How can an antibody grip a surface where acidic side chains sit among greasy ones? Covering hydrocarbon is usually favorable, but covering a carboxylate strips away water that a polar partner must replace. This site on a DUF1902 domain-containing protein from Enterobacterales poses that problem across strands, loops and a helix. All structures and binding effects here come from computation, not measurement.

Target sequence: MGVVITRIEAFVVNVIHDDMWIAECDELGLVTEAKTYDELTEKVWEIAPELYEINGLGDHSEVFRLKFVQEQSSDSRVAL

Starting antibody Fv: VH: QVQLQQSGAELVKPGASVKLSCKASGYSSILQILQWVKQRPGQGLEWIGEIIAVIDKVNYNQKFKGKATLTVDTSSSTAYMQLSSLTSEDSAVYYCANRAFAINYWGQGTTLTVSS VL: DVVMTQTPLSLPVSLGDQASISCRSSQSLVDSNGNTQLHWYLQKPGQSPKLLIYKASNRQSGVPDRFSGSGSGTDFTLKISRVEAEDLGVYFCSQYLQKTFTFGGGTKLEIK

The predicted pose of the binder on its target:
């Protein structure tokens, strides 16, 4: 194994549910959608490595982390 | 190698419409979020809007609502911007670009001249 | 809308000089994650803009270390420690907050 260059900060993936599950990560220029949360996370991990590289954030030898964040409010949570 | 290739220069009359194109090559994911930027001669850069094809969403700068219409044909990896009701104020170089946190890859620009 | 103000509009220099370009925003550019969303671009004559510095102080890959960015909040500076001929062109700062991009008016770096 060569030297592993690890990005310390996680990229924030914002998750919302509005008819579909939608993920957005501005750091990666990533937006995708899926019918279920599990499918959404799979799609995010399918495309995030390519976006990391093509946007000049790093190369294939680097490990990066994603932080999935969903906010809910007390009035929205009651409605869902 | 990621490239954004824009259509050639346009000379059009006031009142007409024009459709500018931007073709991506290298990676299909470069069209995830595509930007359009205007630069008038001797002036700065003005953001027109962005298109997020996968969720069929366009975010416009308020100044360009009604002027610009952004679309994408994912099968040809080509983005389009239609400018309507052209005036001399629309004469500029127009760039397409992809973005992450910043705009990373820029097309070469398309010069639009609106002249009677 | 976030307004970006650059000074000076024109910066004549001799090769080898230090150059300093200022950018001020009408509101803080620190996002909810603590990142400063201020970026610098260089547009050389006849070319499209290229990203130089992202998040105030990080050099894009391939950018020489004579370029440095600093600042926080609303006041930002791009410095070039020793200007070379290839550095000539127009420098733009930009912000990306609230799903919109705003650019500064540009600073033309030119030989006096």
């Amino acid at each position: 194994m060569g030297v592993v260059i690890t990005r310390i900060e996680a990229f924030v993936v914002n998750v919302i549910h509005d008819d579909m599950w939608i993920a957005e990560c501005d750091e990666l220029g990533l937006v995708t959608e899926a019918k279920t949360y599990d499918e959404l996370t799979e799609k995010v991990w399918e495309i995030a490595p390519e976006l990391y590289e093509i946007n000049g954030l790093g190369d294939h030898s680097e490990v990066f982390r994603l932080k999935f964040v969903q906010e809910q409010s007390s009035d929205s949570r009651v409605a869902l | 190698q990621v490239q954004l290739q824009q259509s050639g220069a346009e000379l059009v009359k006031p009142g007409a419409s024009v459709k500018l194109s931007c073709k991506a090559s290298g990676y299909s994911s470069i069209l995830q979020i595509l930007q359009w930027v205007k630069q008038r001669p001797g002036q700065g850069l003005e953001w027109i809007g962005e298109i997020i094809a996968v969720i069929d969403k366009v975010n416009y700068n308020q100044k360009f609502k009604g002027k610009a219409t952004l679309t994408v044909d994912t099968s040809s990896s080509t983005a389009y911007m239609q400018l309507s009701s052209l005036t001399s104020e629309d004469s500029a170089v127009y760039y397409c670009a992809n973005r992450a946190f910043a705009i990373n890859y820029w097309g070469q620009g398309t010069t639009l001249t609106v002249s009677s | 809308d976030v307004v970006m103000t650059q000074t000076p509009l024109s910066l004549p220099v001799s090769l080898g000089d230090q150059a300093s370009i200022s950018c001020r925003s009408s509101q803080s550019l620190v996002d909810s994650n603590g990142n400063t969303q201020l970026h610098w671009y260089l547009q050389k004559p006849g070319q499209s803009p290229k990203l130089l510095i992202y998040k105030a102080s990080n050099r894009q890959s391939g950018v020489p270390d004579r370029f440095s960015g600093s600042g926080s909040g609303t006041d930002f500076t791009l410095k070039i420690s020793r200007v070379e001929a290839e550095d000539l062109g127009v420098y733009f700062c930009s912000q990306y907050l609230q799903k919109t991009f705003t650019f500064g008016g540009g600073t033309k770096l030119e030989i006096k």

Binder residues are labelled heavy or light and numbered sequentially along each chain. The starting design is the first running best.

## Round 1

Is the antibody predicted to bind better with heavy Ile55Tyr + Ala100Tyr?

Prediction: No, worse.

In CDR-H2, heavy Ile55 lies against target Val31 and Glu33. Tyrosine keeps Val31 but trades Glu33 for Ile22 and a hydrogen bond to Glu24. In CDR-H3, heavy Tyr100 adds target Glu27 and Leu57 to alanine's partners, Leu28 and Asn55. Light Tyr96 meanwhile leaves target Asp26. The added contacts do not explain the decline.

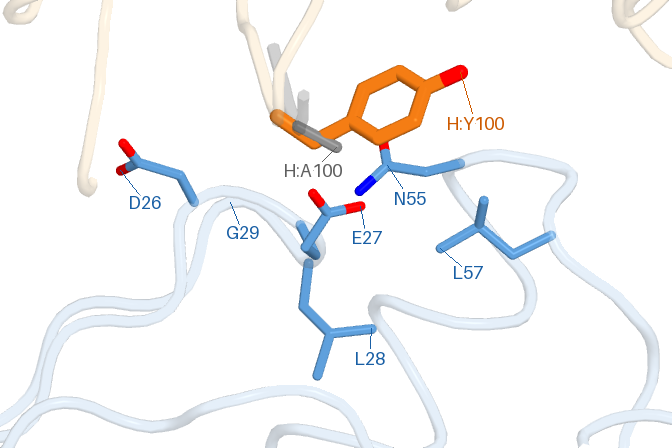
Heavy Ala100Tyr near target Glu27, Leu28, Asn55 and Leu57, with the old side chain gray, the new one orange and target residues blue. In every panel, a dashed line is a polar contact in that particular model; the text goes by what most predictions agree on, which may be fewer bonds.

## Round 2

Is heavy Tyr27Met + Ala100Glu + Phe101His expected to outperform the running best?

Prediction: No, it underperforms badly.

Heavy Tyr27 in CDR-H1 rests on target Glu50 and Ile54, while heavy Phe101 in CDR-H3 hydrogen-bonds to target Asp26, backbone to backbone. The variant cannot be placed reliably. Repulsion between heavy Glu100 and the acidic target loop is one possible cause.

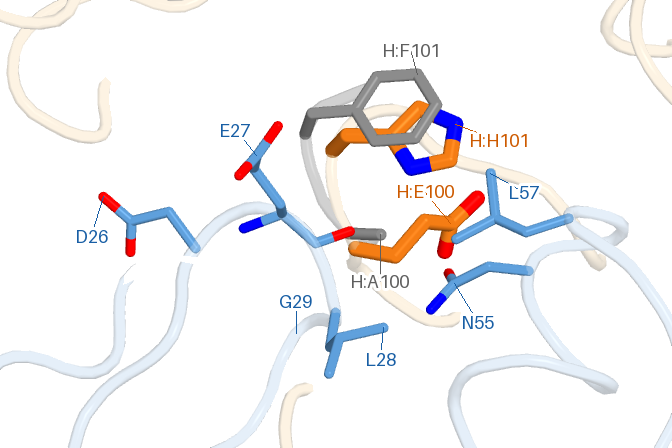
Heavy Ala100Glu + Phe101His near target Asp26, Glu27, Leu28 and Asn55.

## Round 3

Does heavy Val54Ala + light Asn33Tyr raise modelled binding?

Prediction: It does, and both mutations carry forward.

Heavy Val54 in CDR-H2 presses on target Val31, which alanine only grazes. In CDR-L1, light residue 33 switches from target Val12 to Asn14. Heavy Gln32 gains a hydrogen bond to the target Val31 backbone and heavy Tyr27 one to target Glu53, while heavy Tyr105 loses its bond to target Ile54. The smaller alanine may let neighboring loops settle, but neither mutation is tested alone.

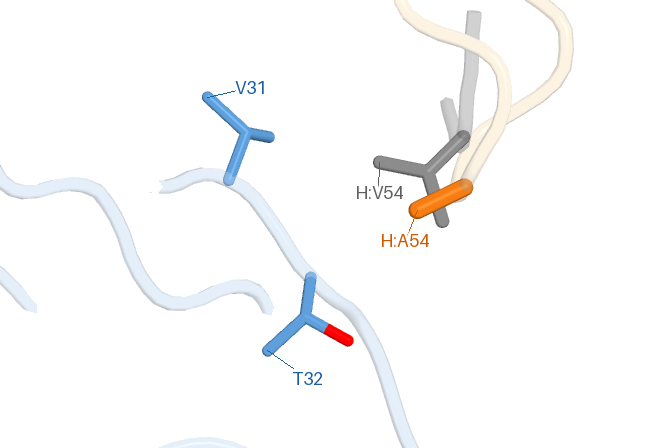
Heavy Val54Ala beside target Val31 and Thr32.

## Round 4

Is computed binding lower or higher after heavy Ser29Arg + heavy Ile30Phe + light Lys99Val?

Prediction: Much lower.

In CDR-H1, arginine turns serine's hydrogen bond with target Glu50 into a salt bridge, but phenylalanine gives up isoleucine's contact with target Ile54. In CDR-L3, valine cannot keep lysine's salt bridge to target Glu24. The new charge pair apparently fails to cover these losses.

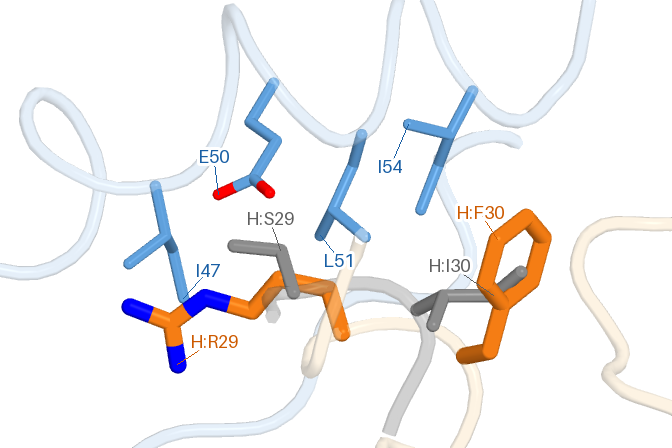
Heavy Ser29Arg + Ile30Phe near target Glu50, Leu51 and Ile54.

## Round 5

Is the antibody predicted to bind better with heavy Arg99Ala + Asn104Asp?

Prediction: No, far worse.

In CDR-H3, heavy Arg99 forms a salt bridge with target Asp26, and heavy Asn104 hydrogen-bonds to both backbone and side chain of target Asn55. No dependable arrangement emerges for the variant. Removing a positive charge while adding a negative one probably suits this acidic surface poorly.

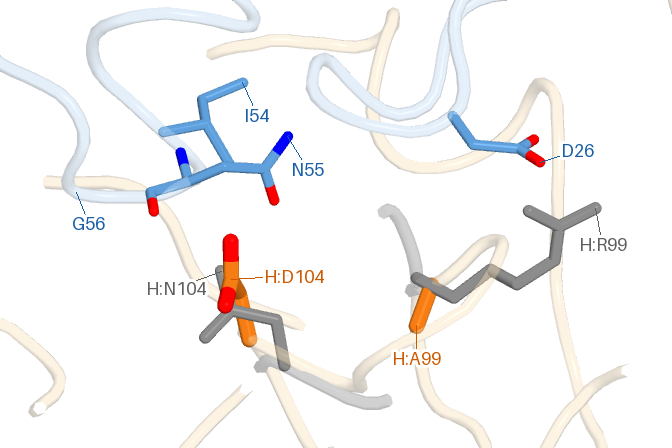
Heavy Arg99Ala + Asn104Asp, overlaid on the earlier design's pose, near target Asp26 and Asn55.

## Round 6

Is heavy Asn104Asp + light Tyr33Phe expected to outperform the running best?

Prediction: No, it falls far short.

Light residue 33, next to target Asn14, loses its hydroxyl. Heavy residue 104 loses the amide that can donate a hydrogen bond to the target Asn55 backbone. The new contacts are uncertain, but suspicion falls on the aspartate shared with round 5.

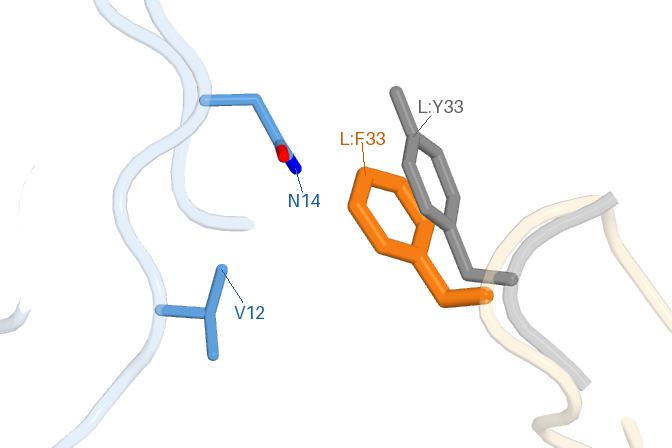
Light Tyr33Phe, overlaid on the earlier design's pose, near target Val12 and Asn14.

## Round 7

Does heavy Arg99Asn + Phe101Trp raise modelled binding?

Prediction: It doesn't; it lowers it sharply.

Heavy residue 99 exchanges its salt bridge with target Asp26 for a hydrogen bond to target Asn55, which loses one from heavy Asn104. Tryptophan still bonds to the target backbone at Asp26 and Glu27. Lost charge pairing and added bulk are both plausible costs.

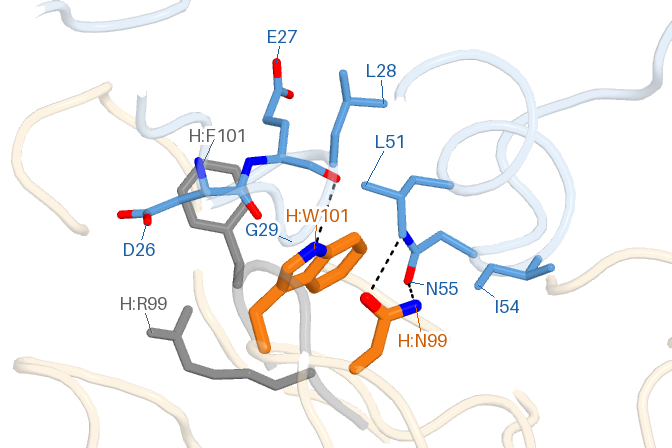
Heavy Arg99Asn + Phe101Trp near target Asp26, Glu27 and Asn55.

## Round 8

Is computed binding lower or higher after heavy Ser29Asn + heavy Ile33Val + light Lys99Thr?

Prediction: Far lower.

Heavy Asn29 keeps hydrogen bonding to target Glu50 and also reaches Ile47. However, heavy Val33 in CDR-H1, one carbon smaller than isoleucine, scarcely reaches target Gly29 and Val31, and light Thr99 loses the salt bridge to target Glu24. A looser hold on the strands may outweigh the gain on the helix.

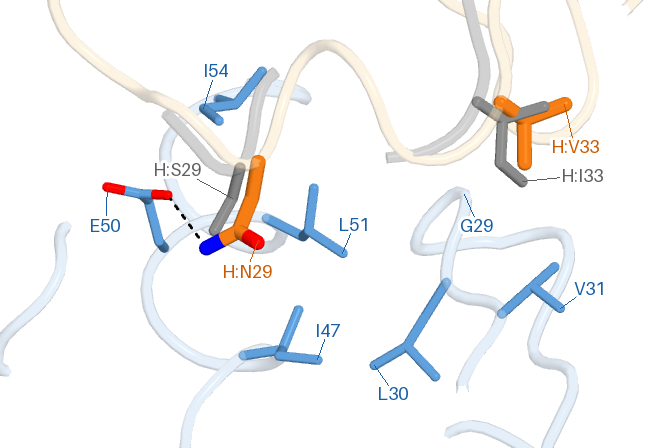
Heavy Ser29Asn + Ile33Val near target Gly29, Val31, Ile47 and Glu50.

## Round 9

Is the antibody predicted to bind better with heavy Phe101Leu + Asn104Asp?

Prediction: No, much worse.

The antibody docks differently. Heavy residue 101 leaves target Asp26 and Glu27 for Lys43, Glu46 and Ile47, and heavy Asp104 finds no lasting partner. This suggests that the lost bonds to target Asn55 help position CDR-H3.

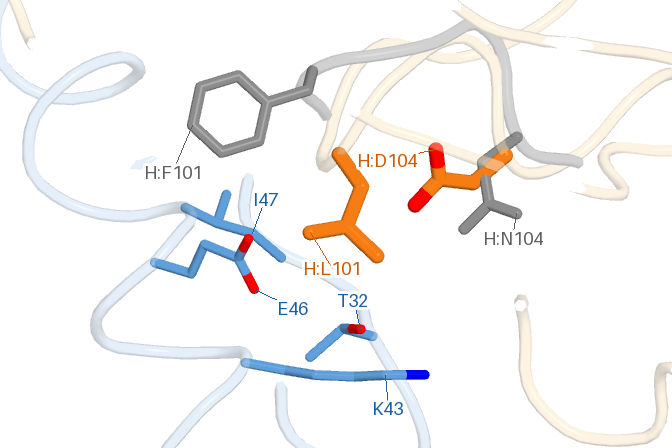
Heavy Phe101Leu + Asn104Asp, with the old binder overlaid on the new pose, near target Lys43, Glu46 and Ile47.

## Round 10

Is heavy Ile55Pro + Phe101Leu expected to outperform the running best?

Prediction: No, it trails by a wide margin.

Leucine preserves phenylalanine's contacts with target Asp26 and Glu27, including the backbone bond. Proline only brushes target Val31 and Glu33, and heavy Asn104 loses its bond to the target Asn55 backbone. Proline's short reach and constrained backbone make it the likelier cause.

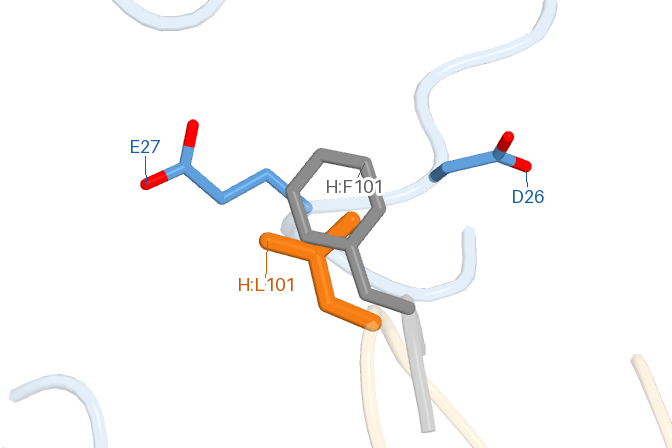
Heavy Phe101Leu beside target Asp26 and Glu27.

## Round 11

Does heavy Ile55Leu + heavy Ile103Leu + light Lys99Asn raise modelled binding?

Prediction: It doesn't; it lowers it.

The antibody shifts, taking heavy residue 55 from target Val31 and Glu33 to Asn55 and Gly56. Heavy residue 103 in CDR-H3 has no consistent target partner before or after, and light Asn99 loses the salt bridge to target Glu24. Either the missing charge or leucine's different branching could unsettle the fit.

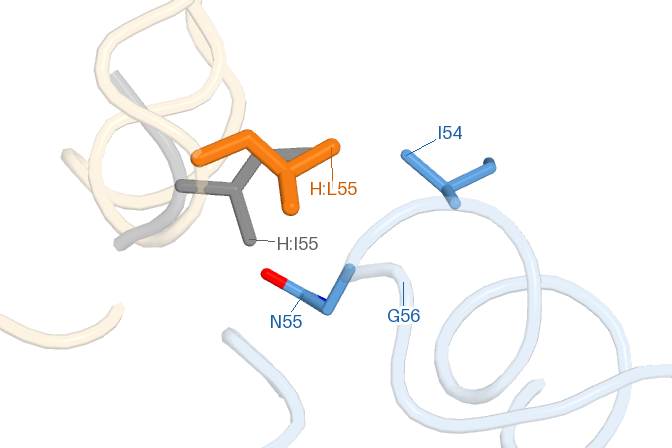
Heavy Ile55Leu, with the old binder overlaid on the new pose, near target Ile54, Asn55 and Gly56.

## Round 12

Is computed binding lower or higher after heavy Tyr105Thr + light Asn58Asp?

Prediction: Higher, so both mutations join the running best.

Heavy Tyr105 in CDR-H3 has no stable hold on the target, and threonine just skims target Ile54. Light residue 58 in CDR-L2 engages the target in neither form. Heavy Tyr27 loses its bond to target Glu53, and light Tyr33 its packing against target Asn14. These contacts leave the gain unexplained.

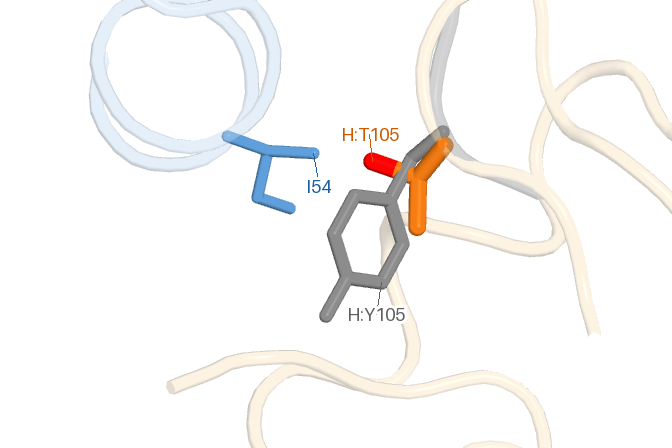
Heavy Tyr105Thr beside target Ile54.

## Round 13

Is the antibody predicted to bind better with heavy Tyr27Ile + Ile30Met + Asn104Asp?

Prediction: No, far worse.

Heavy Tyr27 and Ile30 both cover target Ile54, and heavy Asn104 holds the adjacent target Asn55. Changing all three leaves no trustworthy placement. Aspartate is again suspect, though disturbed hydrophobic packing may contribute.

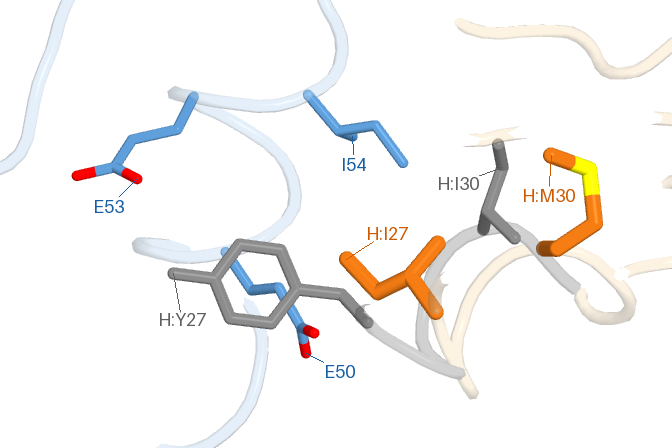
Heavy Tyr27Ile + Ile30Met near target Glu50, Glu53 and Ile54.

## Round 14

Is heavy Ala53Pro + heavy Thr105Asn + light Ser61Lys expected to outperform the running best?

Prediction: Yes, it does, and all three mutations are kept.

Heavy Asn105 turns a glancing contact into a hydrogen bond with the target Ile54 backbone. In CDR-L2, light Lys61 lies against target Gly56, which serine hardly reaches, and its charge may suit the acidic surroundings. Heavy residue 53 stays off the target, though proline could stiffen CDR-H2. Their separate contributions are unknown.

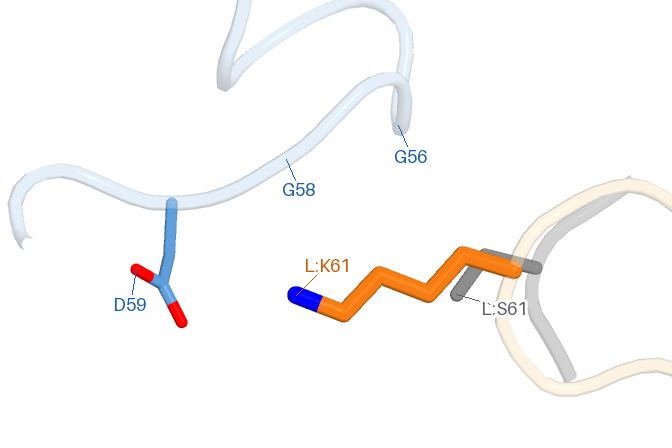
Light Ser61Lys near target Gly56, Gly58 and Asp59.

## Round 15

Does heavy Phe101Leu + light Tyr54Thr raise modelled binding?

Prediction: It doesn't; binding is about level, and the running best stays.

Leucine again keeps the contacts with target Asp26 and Glu27. Threonine at light framework position 54 loses tyrosine's contact with target Leu57, and light Gln60 and Lys61 lose contacts with target Asn55 and Gly56, respectively. Leucine thus looks tolerable, pointing toward its companion mutations in rounds 9 and 10.

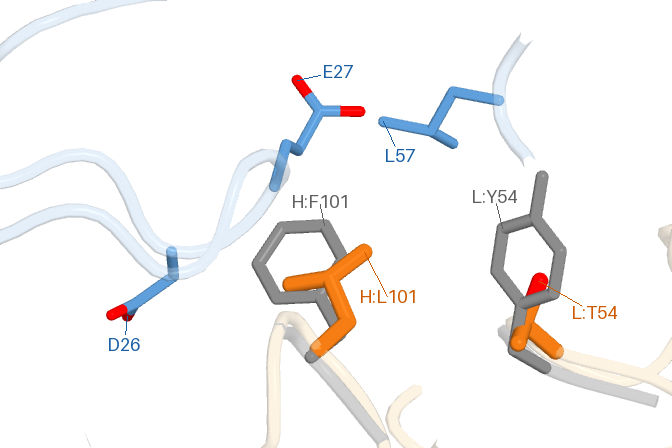
Heavy Phe101Leu + light Tyr54Thr near target Asp26, Glu27 and Leu57.

## Round 16

Is computed binding lower or higher after heavy Asn98Tyr + Phe101Arg?

Prediction: Much lower.

In CDR-H3, heavy residue 98 swaps a hydrogen bond to target Asn55 for contact with Ile54. Heavy Arg101 meets target Glu27 and Asn55 but forms no salt bridge and loses the backbone bond to Asp26. Heavy Asn104 also loses its bond to the target Asn55 backbone. Extra positive charge apparently cannot replace well-placed hydrogen bonds.

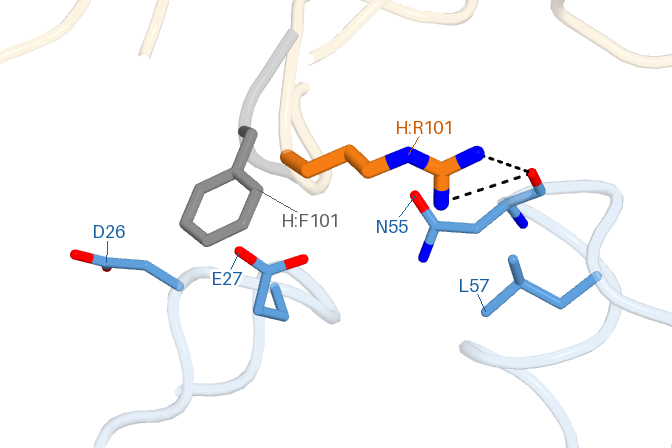
Heavy Phe101Arg near target Asp26, Glu27 and Asn55.

## Round 17

Is the antibody predicted to bind better with heavy Ile55Thr + Phe101Trp?

Prediction: No, far worse.

The smaller, more polar threonine makes only faint contact with target Val31 and Glu33. Tryptophan retains the contacts with target Asp26 and Glu27, but heavy Asn98 and Asn104 each lose a hydrogen bond to target Asn55. Thinner packing and a CDR-H3 nudged by the larger ring could both matter.

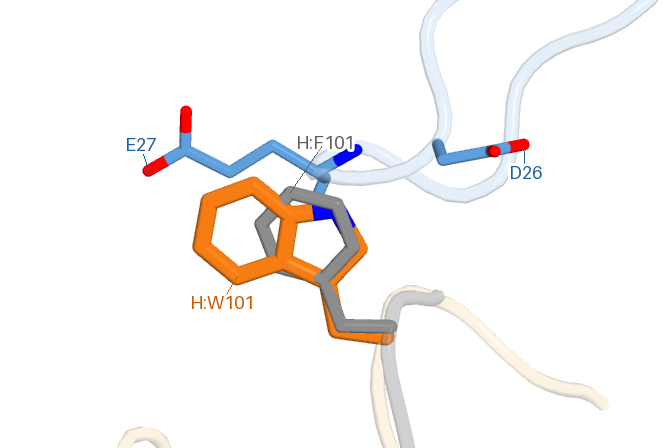
Heavy Phe101Trp beside target Asp26 and Glu27.

## What this target wants

The overall best is the round 14 design, predicted to bind far better than the start. It carries heavy Ala53Pro + Val54Ala + Tyr105Asn and light Asn33Tyr + Asn58Asp + Ser61Lys.

Final sequence: VH: QVQLQQSGAELVKPGASVKLSCKASGYSSILQILQWVKQRPGQGLEWIGEIIPAIDKVNYNQKFKGKATLTVDTSSSTAYMQLSSLTSEDSAVYYCANRAFAINNWGQGTTLTVSS VL: DVVMTQTPLSLPVSLGDQASISCRSSQSLVDSYGNTQLHWYLQKPGQSPKLLIYKASDRQKGVPDRFSGSGSGTDFTLKISRVEAEDLGVYFCSQYLQKTFTFGGGTKLEIK

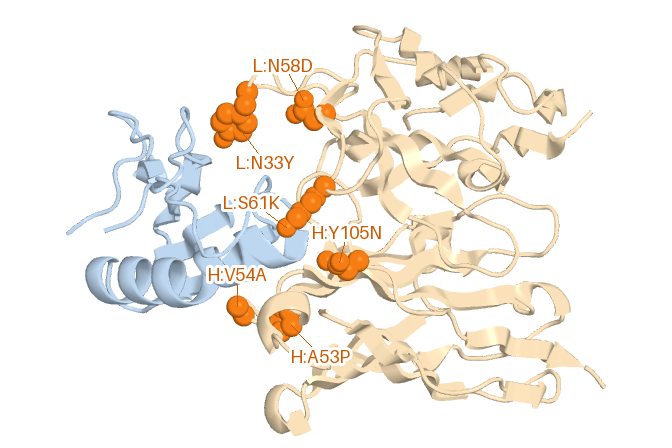
The final complex, with the target pale blue, the binder pale orange and side chains that differ from the start as orange spheres.

The predictions favor positive charges placed to pair with the target's acids: heavy Arg99 with Asp26, light Lys55 with Glu27, and light Lys99 with Glu24 and Asp26. At the end of the target helix they favor neutral amides, with heavy Asn98 and Asn104 bonding to target Asn55, and heavy Asn105 to the target Ile54 backbone.

They also favor hydrophobic cover, from heavy Ile33, Ile52 and Ile55 over target Val31 and from heavy Tyr27 and Ile30 over target Ile54. Heavy position 101 suits phenylalanine, or apparently leucine, with its backbone bonded to target Asp26.

Because mutations come in groups, the warnings are inferences. The predictions argue against acids at heavy 100 or 104, removing the positive charge at position 99 of either chain, replacing heavy Ile55, and tryptophan, histidine or arginine at heavy 101. They favor keeping this core intact and adjusting the residues around its rim.